An exposed phenylalanine and methionine offer a binder something greasy to hold, but on this copper-binding protein from Weissella they sit among asparagines, lysines and a cysteine-bearing loop. A partner has to cover the hydrophobic groups without leaving their polar neighbours short of hydrogen bonds. Here that partner was a 122-residue nanobody. All structures and binding effects described here were computed, and none is an experimental finding.

The target sequence: MANFKVTMQLDDLSCPSCMIKIQKALTGQPGLSKLNVLFNASKIKLVLDDTANNIENIQNILNHLGYPVQKVTVKE

The starting nanobody: QVQLQESGGGSVQPGGSLTLSCAASGYIDKIEAMGWFRQAPGKENEGVAAITISNGRRTYADSVKGRFTISRDNAKDTVYLRMNSLKPEDTAIYYCASEIRLSEDEDYKWYWGQGTQVTVSS

This is the structural model for those sequences.
Amino acid sequence: MANFKVTMQLDDLSCPSCMIKIQKALTGQPGLSKLNVLFNASKIKLVLDDTANNIENIQNILNHLGYPVQKVTVKE
Amino acid sequence: QVQLQESGGGSVQPGGSLTLSCAASGYIDKIEAMGWFRQAPGKENEGVAAITISNGRRTYADSVKGRFTISRDNAKDTVYLRMNSLKPEDTAIYYCASEIRLSEDEDYKWYWGQGTQVTVSS
């Protein structure tokens, strides 16, 4: 199982439904699993299958929703 | 397991006020945020208000700004939602929810109360 653990640091989430919006937008994406949107920490954690998706696509989705990514950490 | 007990729901006329309470027990030192969500019949779940424990950041849905206030009792693990100027569209089941840190590796989970009904009608 060669999936990557990805953590994305966002700006402080300013709305209580932000985590729901992010969850909904990313749940439909291929190659993402174990999606966890952390409200207090304002982070997104997920497992990426890089044969089915990529970090740039995820960042683009979040940026278009108004949640720019400040930092990405990738671990295997 | 954290347990969340809501209280304070009921029926009021438009323009009325209610205050909801949510008491947390279990895993108290693991609470990262607390808040209120609501679901009206046939509608999606909506975040109403939340407060983060680390820095007290308060957030509100646009539809309730200026009318609702979330607060936390510093001495207790209780949050309140003071709801003023209530409208029929505020009618919903209101759920207390808490973001809980399950491990040192940032494994967090949201836990939900059983909900309390708020009805605003003439």

Numbering runs sequentially along each chain, without an antibody scheme. The nanobody's three binding loops, CDR1 to CDR3, met around the target's helical residues Phe39 and Asn40. CDR2 also reached the target loop from Asp12 to Pro16, CDR3 lay along the strand bearing Asn36 and Leu38, and the framework leaned on the helix bearing Met19, Ile20 and Lys24. Each candidate was compared with the best design so far, called the reference. Substituted residues always belong to the nanobody, and the residues they touch belong to the target.

The first candidate put isoleucine in place of both Thr52 and Thr59 in CDR2. Thr52 had rested against the target's Phe39 and Asn40, and Thr59 against Ser14, Cys15 and Pro16. The pair was predicted to be advantageous and became the reference. Both isoleucines kept those contacts, and Ile59 also reached Phe39, although the nanobody's Ser54 and the backbone of its Glu32 lost hydrogen bonds to Asn40. Isoleucine is branched like threonine but wholly nonpolar, which probably suited the proline and aromatic ring here.

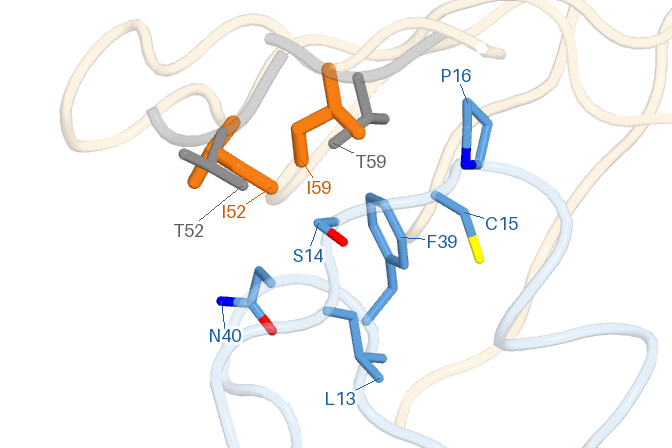
Isoleucine in place of Thr52 and Thr59 near the target's Pro16, Phe39 and Asn40, with old side chains gray, new ones orange and target residues blue. Here and below, any dashes link polar atoms that lie close in one sampled model; some don't hold up in repeat predictions, and the text doesn't count them.

Next came tyrosine in place of both Glu99 and Trp110 in CDR3. Glu99 had packed against Phe39 and Asn40 and hydrogen-bonded to their backbone, while Trp110 covered Met19 and Phe39. This was predicted to be severely damaging, with no reliable binding arrangement emerging. Tyrosine offers neither glutamate's compact pair of acceptor oxygens nor tryptophan's broad face, and either loss could have mattered.

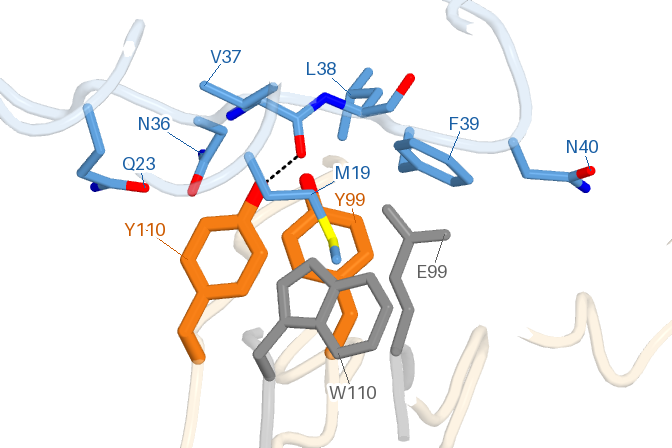
Tyrosine in place of Glu99 and Trp110, with the target's Met19, Phe39 and Asn40.

Tryptophan in place of Ala33, a CDR1 residue that only grazed Phe39, was combined with methionine in place of the backbone-binding Glu99. The prediction was that these were damaging. The nanobody shifted: Trp33 settled on Met19, Met99 merely brushed Gln23, and the nanobody's Asp105 and Asp107 found the target's Lys34. Added bulk, lost hydrogen bonds or both may have moved it.

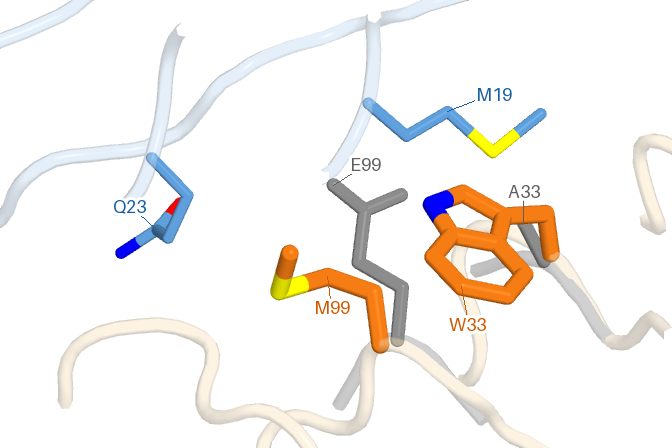
Tryptophan in place of Ala33 and methionine in place of Glu99 near the target's Met19 and Gln23, with the reference overlaid on the candidate's pose.

Another candidate had phenylalanine in place of Ala50 in CDR2 and lysine in place of Trp110. Both original residues touched Phe39, and the tryptophan also touched Met19. Together they were predicted to be highly damaging, and the complex could not be modelled with confidence. A ring may have crowded the alanine's space, while lysine would have brought charge to a hydrophobic patch.

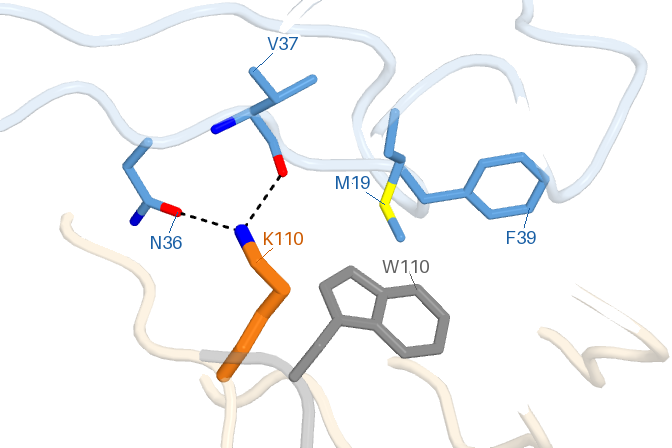
Lysine in place of Trp110, beside the target's Met19 and Phe39.

Arg57 in CDR2 hydrogen-bonded to the backbone of the target's Leu13. Tyr108 in CDR3 lay against Leu38 and Asn40, with its own backbone bonded to Asn36. Lysine in place of Arg57, with leucine in place of Tyr108, was predicted to be very damaging. No dependable placement remained. Lysine keeps the charge and leucine can make the same backbone bond, so side-chain shape and reach were the likelier issue.

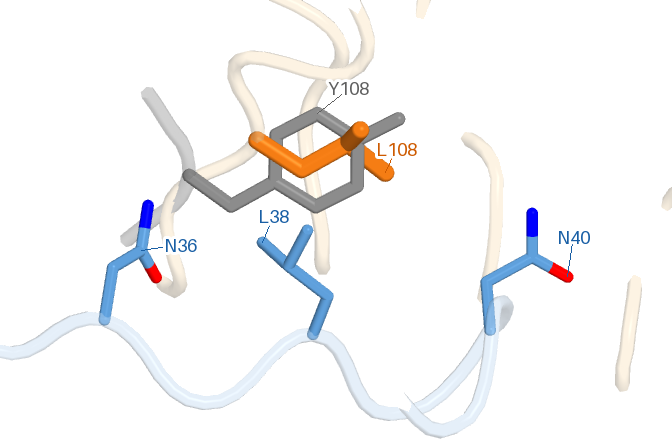
Leucine in place of Tyr108, with the target's Asn36, Leu38 and Asn40.

Leucine in place of Tyr108 was then paired with tyrosine in place of Ile52, changing two residues that flanked Asn40. This too was predicted to be severely damaging and left the binding arrangement uncertain. Suspicion fell on the shared leucine, though a large ring at position 52, next to Phe39, could have caused trouble of its own.

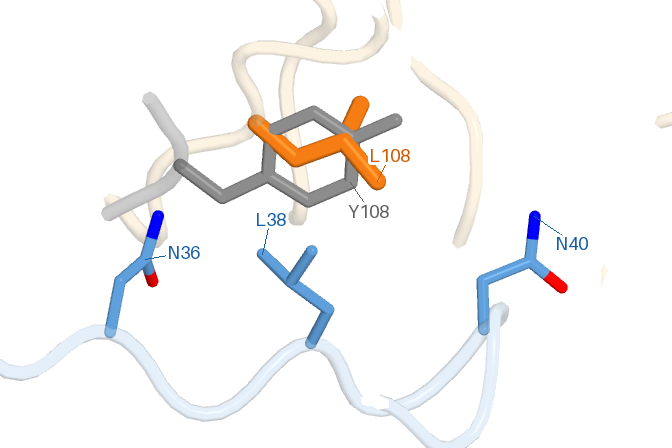
The target's Asn36, Leu38 and Asn40 around leucine in place of Tyr108.

The following candidate carried histidine in place of Ile52, the neighbour of Phe39 and Asn40, and asparagine in place of Asp107, a CDR3 residue hydrogen-bonded to Asn36. It was predicted to be damaging. His52 kept both contacts and added a hydrogen bond to Asn40, whereas Asn107 scarcely met Asn36. The new bond may not have repaid the cost of burying a polar ring, or the loosened contact at 107 may have outweighed it.

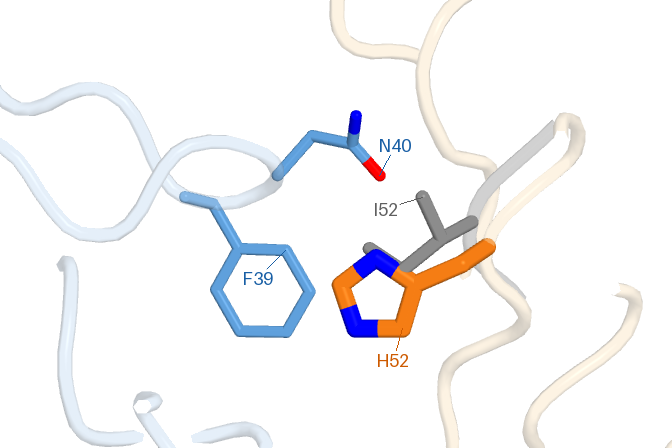
Histidine in place of Ile52, beside the target's Phe39 and Asn40.

Lysine in place of Asp105 and leucine in place of Asp107 removed two acids from CDR3. Asp105 had bonded through its backbone to the target's Lys45, and Asp107 to Asn36. The combination was predicted to be strongly damaging, without a credible docked structure. With the target's Lys34 and Lys45 nearby, making this loop more positive plausibly introduced repulsion.

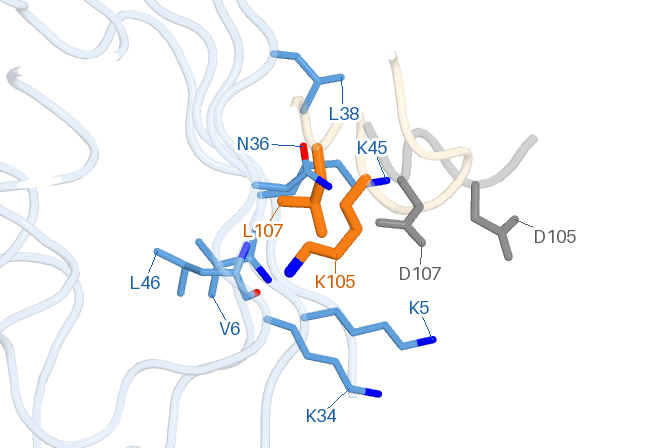
Lysine in place of Asp105 and leucine in place of Asp107, overlaid on the reference pose near the target's Lys34, Asn36 and Lys45.

Leucine in place of Ala50, which touched Phe39, came with tyrosine in place of Asp107, the partner of Asn36. These substitutions were predicted to be damaging. Leu50 reached Pro16 as well as Phe39, and Tyr107 packed against Asn36, but the nanobody's Arg57 lost its bond to Leu13 and Glu99 its packing on Asn40. The larger residue at 50 may have nudged its neighbours out of position.

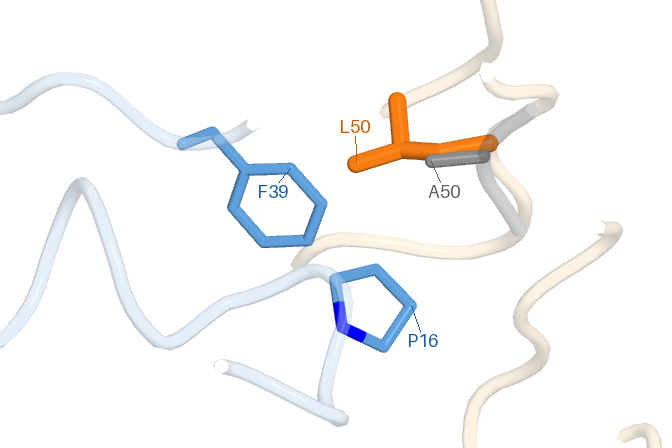
Leucine in place of Ala50, with the target's Pro16 and Phe39.

Leucine in place of Glu99 and histidine in place of Tyr108 altered the CDR3 residues that gripped Phe39 and Asn40 and lay over Leu38. The predicted effect was severely damaging, and no trustworthy complex resulted. Leucine's side chain cannot accept hydrogen bonds from the target backbone, and histidine offers less surface than tyrosine, so either might have contributed.

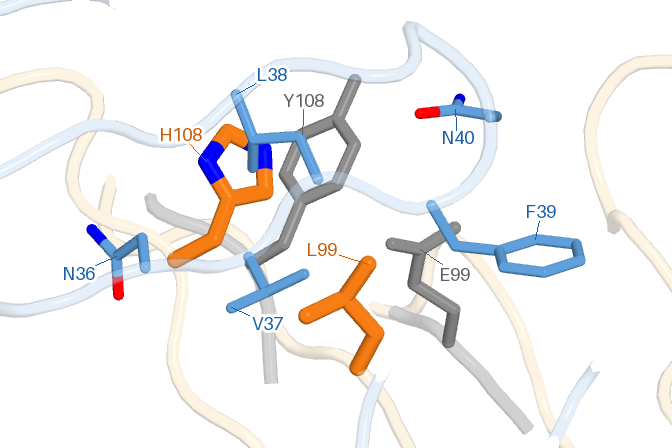
Leucine in place of Glu99 and histidine in place of Tyr108, near the target's Leu38, Phe39 and Asn40.

One candidate put glycine in place of Ile59, which spanned the Ser14 to Pro16 loop and Phe39, and glutamine in place of Glu99, which bonded to the Phe39 and Asn40 backbone. It was predicted to be highly damaging, and its position on the target was unresolved. Glycine removes the packing side chain altogether, while glutamine keeps glutamate's shape but trades an acceptor for a donor and loses the charge. Either could explain the result.

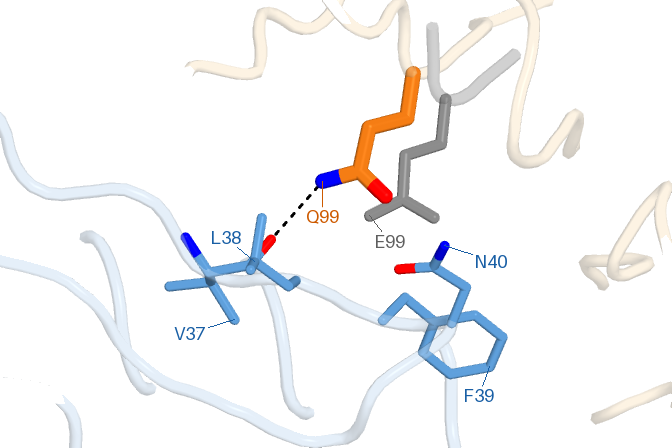
Glutamine in place of Glu99, beside the target's Phe39 and Asn40.

Alanine in place of Glu32, a CDR1 residue that packed against and hydrogen-bonded to Asn40, was tried with tyrosine in place of Asp107, which bonded to Asn36. This pairing was predicted to be advantageous, and it became the reference. Ala32 still touched Asn40, Tyr107 lay against Asn36, and the nanobody's Glu99 gained a further hydrogen bond to Asn40. Removing a nearby acid may have let Glu99 settle better. Since Tyr107 had also appeared alongside Leu50, the contrast suggested that Ala32 helped, Leu50 hurt, or both.

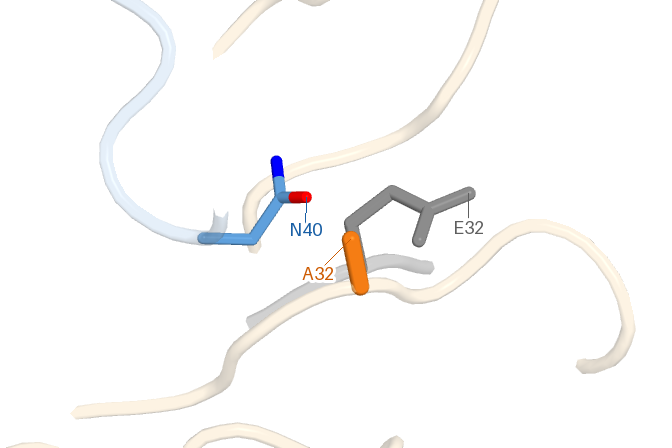
Alanine in place of Glu32, next to the target's Asn40.

On this reference, threonine in place of Ala32 and leucine in place of Glu99 changed two residues touching Asn40. They were predicted to be very damaging, leaving no convincing binding mode. Threonine's share was unknown, but leucine again took away the oxygens that bonded to Phe39 and Asn40.

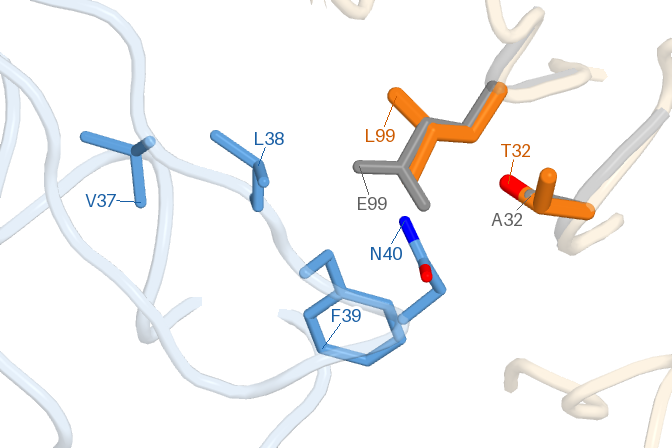
Threonine in place of Ala32 and leucine in place of Glu99, laid onto the reference pose by the target's Phe39 and Asn40.

Leucine in place of Glu99 was also combined with isoleucine in place of Ala50, both positions bordering Phe39. Once more the prediction was severely damaging, with no settled placement. Isoleucine may have crowded the site, but poor results for Leu99 with such different partners pointed toward the missing glutamate.

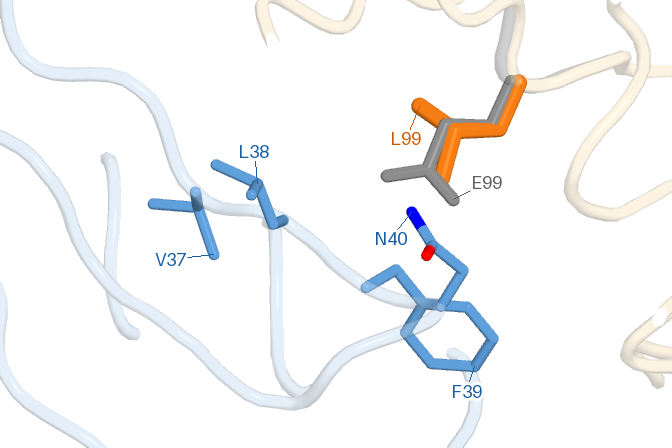
Leucine in place of Glu99, superposed on the reference pose near the target's Leu38, Phe39 and Asn40.

Arginine in place of Lys30 in CDR1 and isoleucine in place of Leu102 in CDR3 changed residues that had no consistent contact with the target. The pair was predicted to be advantageous and was carried forward as the reference. Neither new side chain made a steady contact either, so the interface contacts did not explain the gain.

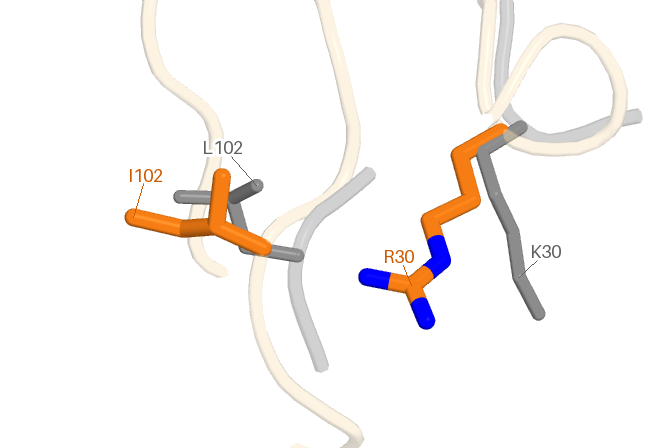
Arginine in place of Lys30 and isoleucine in place of Leu102, with no target residue near enough to be drawn.

Histidine in place of Tyr108, which covered Leu38 and Asn40, was joined by leucine in place of Trp110, which covered Met19 and Phe39. This candidate was predicted to be strongly damaging. His108 kept the backbone bond to Asn36 and the Leu38 contact but lost Asn40, and Leu110 only skimmed Ile20. In the framework, Phe37 lost the target's Met19 and Glu44 its salt bridge to Lys24. The large aromatics had probably helped seat the wider interface.

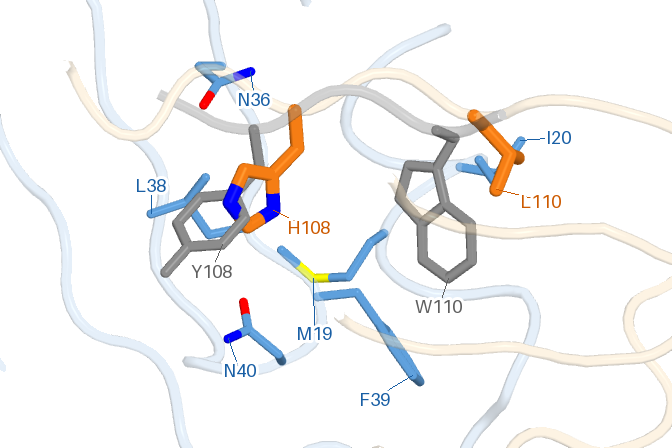
Histidine in place of Tyr108 and leucine in place of Trp110, with the target's Met19, Ile20, Leu38 and Phe39.

Arg57 lay against the target's Asp12 and bonded to the Leu13 backbone, while Tyr107 rested on Asn36. Phenylalanine in place of Arg57, with asparagine in place of Tyr107, was predicted to be severely damaging, and no reliable complex was found. Phenylalanine lacks arginine's donors and charge, and asparagine had made little contact at 107 before, so both may have contributed.

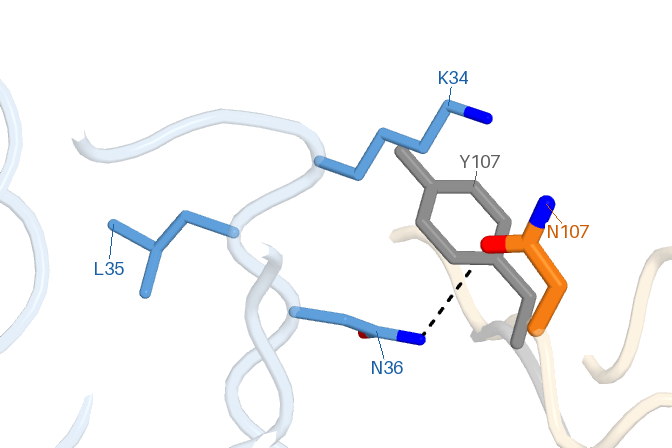
Asparagine in place of Tyr107, near the target's Lys34 and Asn36.

The best design overall combined Arg30, Ala32, Ile52, Ile59, Ile102 and Tyr107. It was predicted to bind far better than the starting nanobody, although its modelled interface was only moderately confident.

Its sequence: QVQLQESGGGSVQPGGSLTLSCAASGYIDRIAAMGWFRQAPGKENEGVAAIIISNGRRIYADSVKGRFTISRDNAKDTVYLRMNSLKPEDTAIYYCASEIRISEDEYYKWYWGQGTQVTVSS

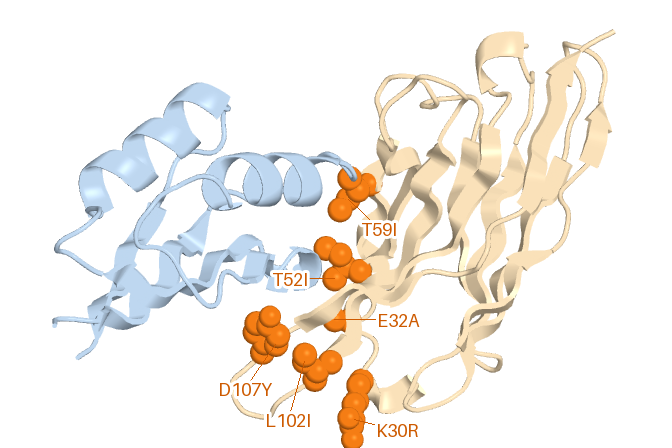
The whole final complex, with the target pale blue, the nanobody pale orange and the side chains that differ from the start as orange spheres.

Because substitutions came in pairs, the preference at any one position remained an inference. At the centre, the predictions favored glutamate at nanobody position 99, bonded to the target's Phe39 and Asn40 backbone; every candidate that replaced it fared worse. Around it they favored large aromatics, with Trp110 over the target's Met19 and Phe39 and Tyr108 over Leu38 and Asn40. Isoleucine suited position 52 beside Asn40 and position 59 across Pro16 and Phe39, while alanine suited 32 and 50. At the edges, the favored design had Arg57 reaching the target's Asp12 and Leu13 and Tyr107 resting on Asn36, and it kept the framework's Phe37 and Glu44 against the target's Met19, Ile20 and Lys24.

The predictions argued against adding bulk at 50, shrinking the aromatics at 108 and 110, making CDR3 more positive near the target's lysines, and above all exchanging the glutamate at 99 for a hydrophobic side chain.